# Reading a nanobody interface with a Caloramator alkaline shock protein

The target was an alkaline shock protein from Caloramator, possibly a single domain of it: METEINVNEMGQVKIAPEVISLIASMAVSEVQGVSDLTAGFTGDMLEKVGVKSPGKGIKVQLGENEVLIDVYLIVEYGVVIPELAKEVQRKVKLSVETMTGINVTQVNVHIQGVNFQKEVKDDDKLKK

The starting binder was a nanobody (VHH): QVQLQESGGGLVQPGGSLRLSCAASGTKVRTSLLGWYRQAPGKERELVASILGDVIVNYAESVEGRFTISRDNVKNTLYLQMNSLKPEDTAMYYCRDVFRDSWGQGTQVTVSS

The site was mostly helical, comprising target residues L22, I23, M26, A27, E30, R90, K91, L94, S95, T98, M99 and T100, with I5 and I15 on strands. Numbering runs sequentially along each chain, without an antibody scheme. All structures and outcomes here were computed, and none was measured in a laboratory. Each variant was compared with the parent, meaning the best design up to that point.

## S50Y

Binder S50, in CDR2, only grazed target T98 and M99. With tyrosine there, the variant ranked far lower. It had no reliable docked structure, perhaps because the ring needed more room than serine left.

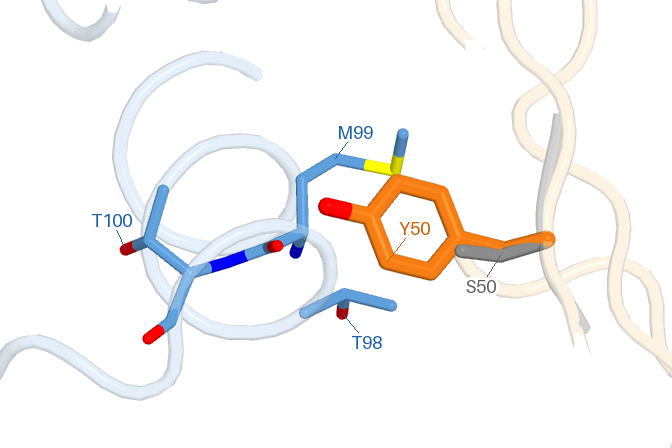
S50Y overlaid on the parent's pose, with the old side chain gray, the new one orange, and target T98, M99 and T100 blue. Dashes in these pictures mark polar contacts in a single prediction; only those that persist from model to model count as bonds in the text.

## L52V

In CDR2, binder L52 rested against target I23, M26 and M99. Valine brought a large predicted loss, and the binder's placement became uncertain. The shorter side chain probably could not reach this hydrophobic patch.

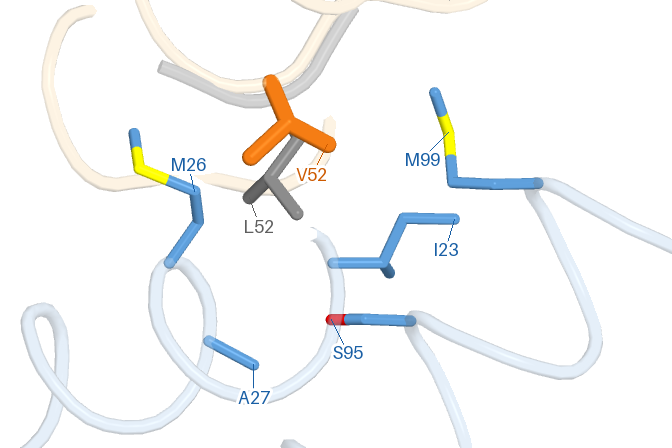
L52V overlaid on the parent's pose, near target I23, M26 and M99.

## S50Q

Glutamine replaced the binder serine at the edge of target T98 and M99. This was predicted to destabilize the complex severely. No dependable pose emerged, suggesting that even a flexible, polar side chain could be too large here.

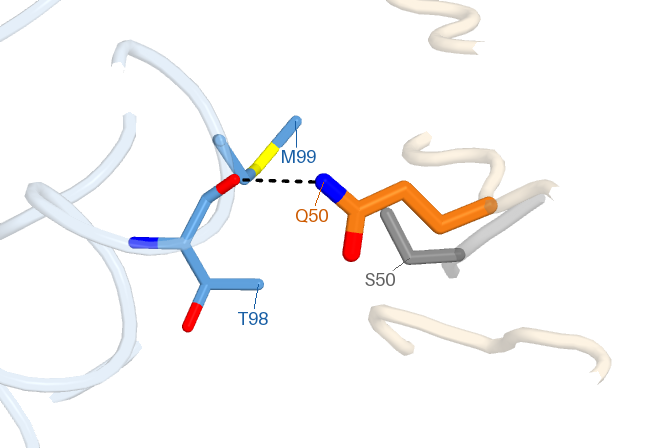
S50Q beside target T98 and M99.

## I56K

Binder I56, in CDR2, lay against target L22, I23, M26 and M99. On mutation to lysine, predicted affinity fell sharply. The complex could not be modelled with confidence, plausibly because a charge is costly in such nonpolar surroundings.

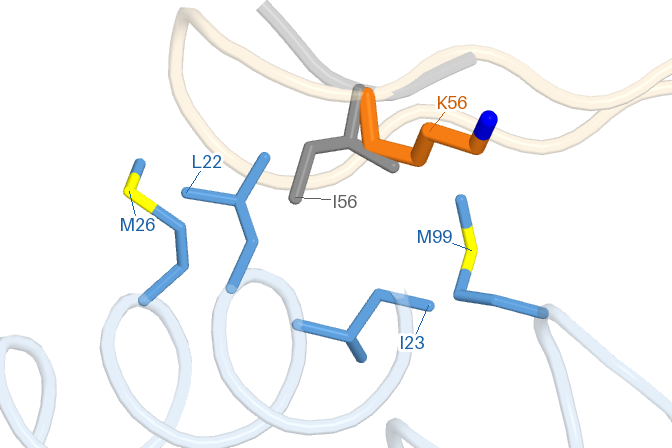
I56K overlaid on the parent's pose, near target L22, I23, M26 and M99.

## V98Y

Binder V98, in CDR3, contacted target L94. Tyrosine made the modelled interaction much weaker. The binder had no convincing position, and the bulky, polar-tipped ring may have fitted poorly against the helix.

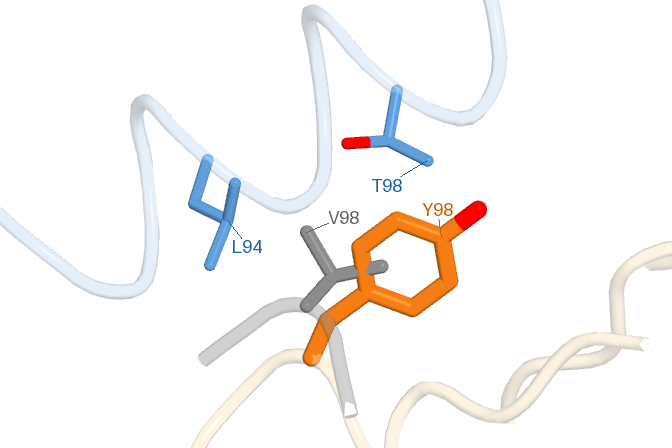
V98Y beside target L94 and T98.

## L52M

Methionine replaced the binder leucine that met target I23, M26 and M99. The variant ranked higher and became the parent.

M52 kept M26 and M99, and exchanged I23 for A27 and S95. Elsewhere, binder N58 gained a hydrogen bond to the target T98 backbone, and binder F99 reached S95. Given the valine result, a long, flexible hydrophobic chain seemed to suit the gap between these helical segments.

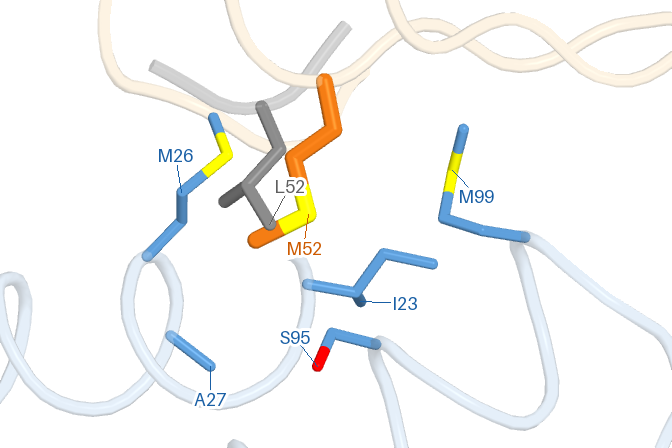
L52M among target I23, M26, A27, S95 and M99.

## S50L

In the new parent, binder S50 sat against target M99. Leucine produced a steep predicted loss and no trustworthy pose. Hydrophobicity apparently could not compensate for added bulk.

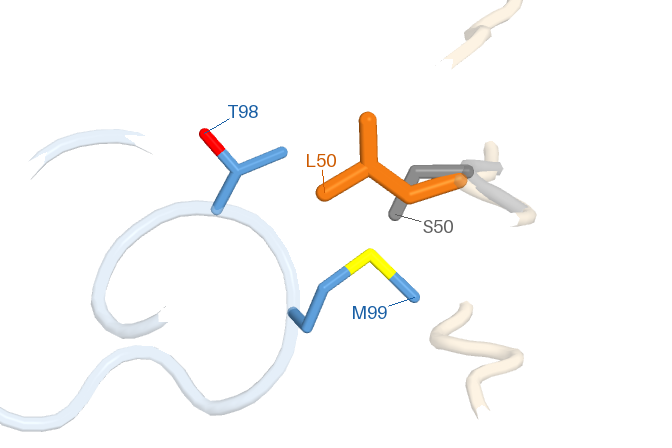
S50L overlaid on the parent's pose, near target T98 and M99.

## Y59I

Binder Y59, in CDR2, had no consistent contact with the target. With isoleucine, the variant ranked far lower and its docking was uncertain. Interface contacts did not explain this, though the tyrosine may have supported the nanobody's own structure.

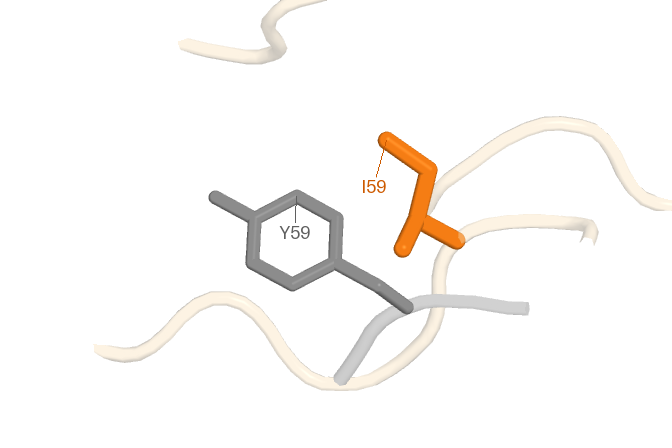
Y59I, with no target residue close enough to draw.

## T31L

Binder T31, in CDR1, brushed target E30. Leucine made the modelled interaction weaker.

L31 still only brushed E30. Binder M52 gained I23, but binder F99 lost S95, and binder R100 approached the similarly charged target K91. Leucine offered the glutamate no polar partner, although the contacts did not single out a cause.

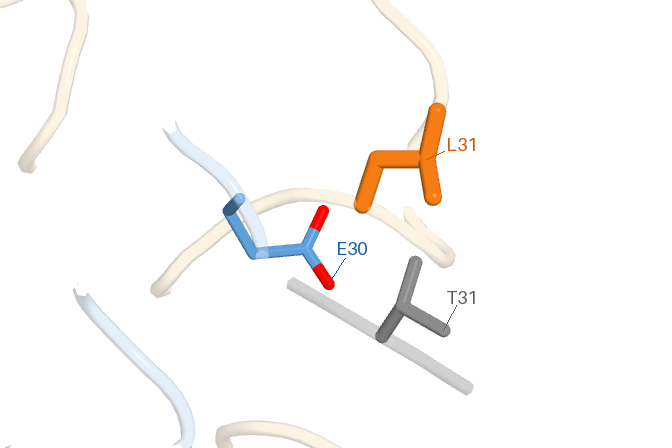
T31L beside target E30.

## S50R

Arginine took the place of binder S50, which touched target M99. Predicted affinity dropped steeply, and no pose was reliable. Size again seemed the likely obstacle, possibly compounded by burying a charge.

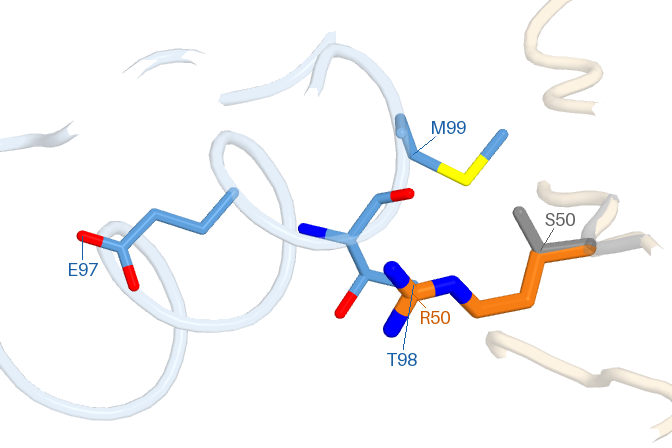
S50R overlaid on the parent's pose, near target E97, T98 and M99.

## F99W

Binder F99, in CDR3, contacted target K91 and S95 and made a backbone hydrogen bond to R90. Tryptophan gave a large predicted gain and was carried forward with L52M.

W99 retained the R90 bond, lay against A27, E30, K91 and L94, and hydrogen-bonded to S95. The larger indole probably filled the site better, and its NH offered a donor that phenylalanine lacks. Binder M52 also regained I23. The gain came despite binder R100 nearing the positive target K91.

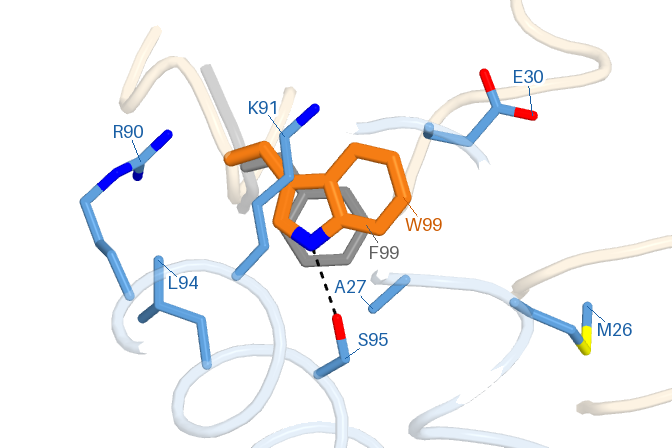
F99W among target A27, E30, R90, K91, L94 and S95.

## S50F

Binder S50, still against target M99, became phenylalanine. The modelled interaction was much weaker, with no settled binding arrangement. Every replacement tried here was larger than serine, so crowding was the simplest shared explanation.

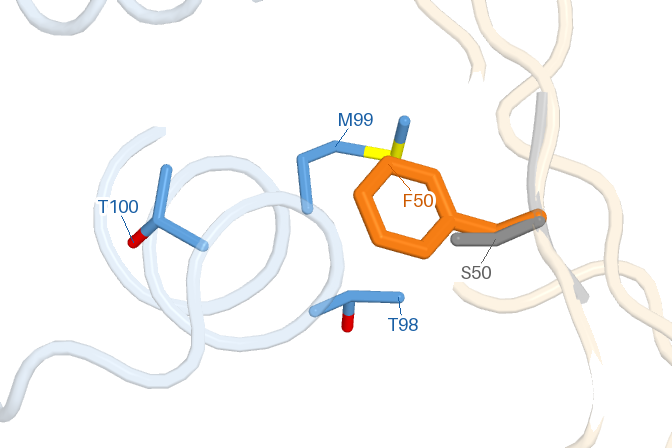
S50F overlaid on the parent's pose, near target T98, M99 and T100.

## V57G

Binder V57, in CDR2, made only slight contact with target M99. Glycine was predicted to stabilize the complex, and the parent became L52M/V57G/F99W.

G57 remained marginal, but other binder residues changed partners. Framework L47 gained target T98, and V55 gained L22 and M26. Meanwhile S50 lost M99, M52 lost A27, and I56 lost L22. Glycine's backbone freedom probably let the loop settle differently, bringing V55 onto the hydrophobic patch.

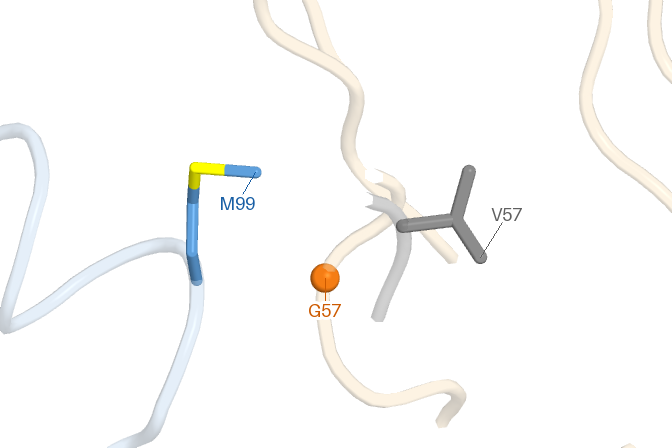
V57G near target M99, with the old binder overlaid on the new pose.

## V98I

Binder V98 now only skimmed target L94 and T98. Isoleucine left predicted affinity essentially unchanged, and the parent was kept.

I98 met L94 more fully and binder V55 gained I23, while binder L33 lost T98. These changes may have offset one another.

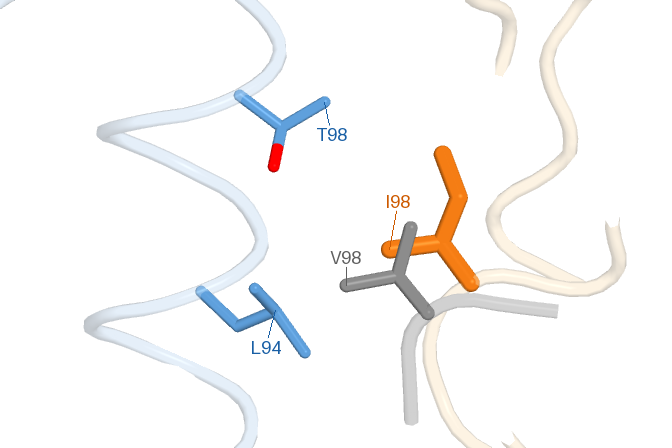
V98I beside target L94 and T98.

## N58L

Binder N58, in CDR2, shared a backbone-to-backbone hydrogen bond with target M99 and also bonded to the T100 backbone. The leucine variant ranked about level, so asparagine stayed.

L58 preserved the M99 bond, which needs no particular side chain, and replaced the T100 bond with packing against I5 and T100. Nonpolar contact seemingly made up for the lost polar one.

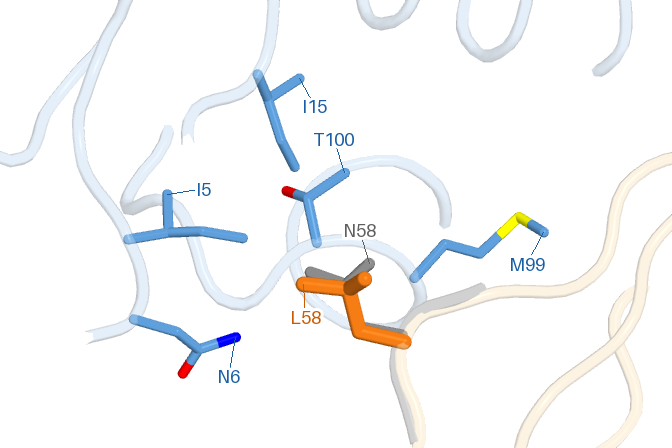
N58L near target I5, I15, M99 and T100.

## V98L

Leucine replaced binder V98 at the fringe of target L94 and T98. There was no clear predicted gain or loss, and valine was retained.

L98 lay against both residues. Binder L33 gave up T98 and gained L94, and binder M52 regained A27. As with isoleucine, a modestly larger aliphatic group seemed to redistribute packing without improving it.

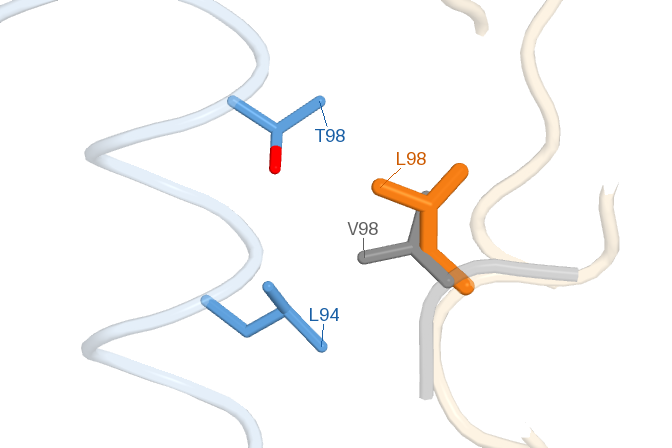
V98L beside target L94 and T98.

## I56K

In the current parent, binder I56 had only a glancing contact with target M99. Lysine left the modelled interaction about as strong as before, and the parent stood.

K56 likewise only grazed M99. The same mutation had been very costly in the starting design, where this position lay against the hydrophobic patch. Now at the periphery, the charge could probably remain in water.

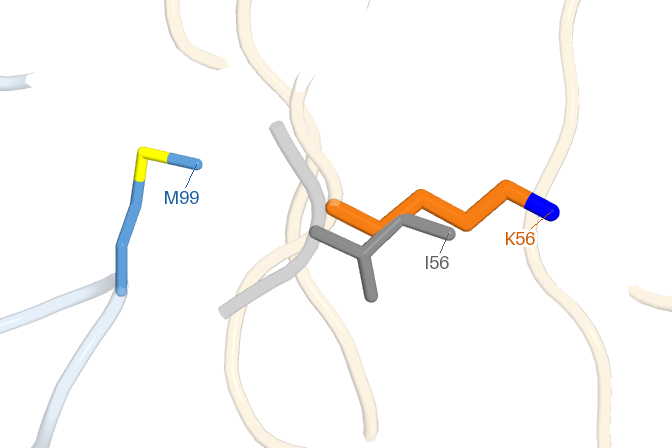
I56K near target M99.

## G57M

Binder G57, in light contact with target M99, became methionine. The variant ranked lower.

M57 made no closer contact. Binder S50, M52 and I56 recovered the contacts lost with V57G, while L47 lost target T98 and V55 lost L22 and M99. This near reversal supported the idea that glycine helped through loop shape.

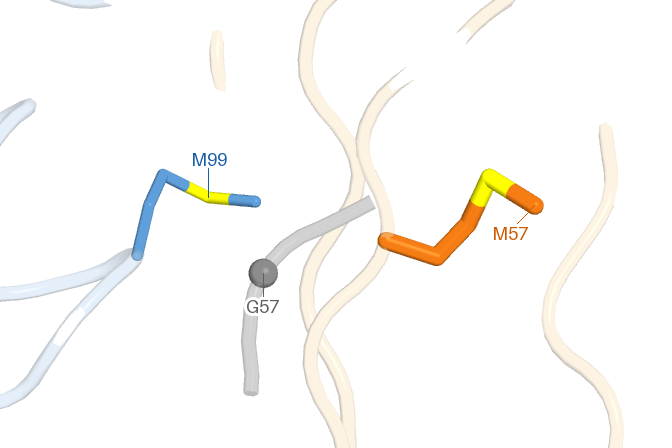
G57M near target M99.

## The final design

The best design, L52M/V57G/F99W, ranked far higher than the start and had a confidently predicted interface: QVQLQESGGGLVQPGGSLRLSCAASGTKVRTSLLGWYRQAPGKERELVASIMGDVIGNYAESVEGRFTISRDNVKNTLYLQMNSLKPEDTAMYYCRDVWRDSWGQGTQVTVSS

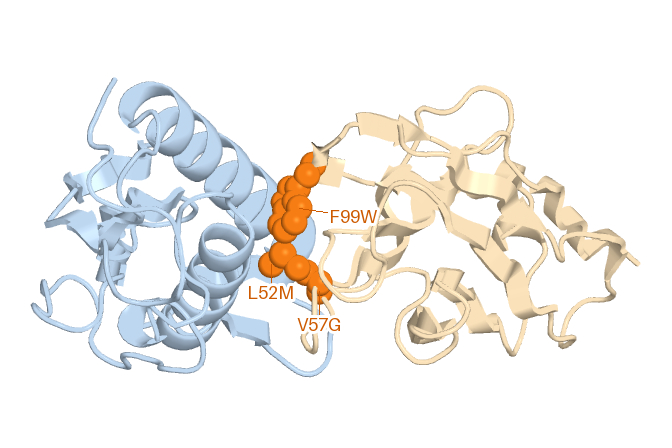
The whole final complex, with the target pale blue, the binder pale orange, and side chains that differ from the start as orange spheres.

## What this target wants from a binder

The predictions favored hydrophobic coverage of target L22, I23, M26 and M99, supplied by a long, flexible methionine at binder position 52 and by V55, with glycine at 57 apparently shaping the loop. Binder L33 covered target S95, T98 and M99, and L47 added contact with T98. The largest gain came from tryptophan at binder position 99, which spanned target A27, E30, K91 and L94 and hydrogen-bonded to R90 and S95.

Binder position 58 contributed a backbone bond to target M99 and accepted asparagine or leucine. Position 98 tolerated valine, isoleucine or leucine, whereas tyrosine fared badly in the starting design.

The predictions argued against enlarging binder S50, shortening 52 to valine, placing leucine at 31 or methionine at 57, and replacing Y59 with isoleucine. Lysine at 56 was tolerated only once that position had left the hydrophobic patch, so charge appeared best kept at the rim.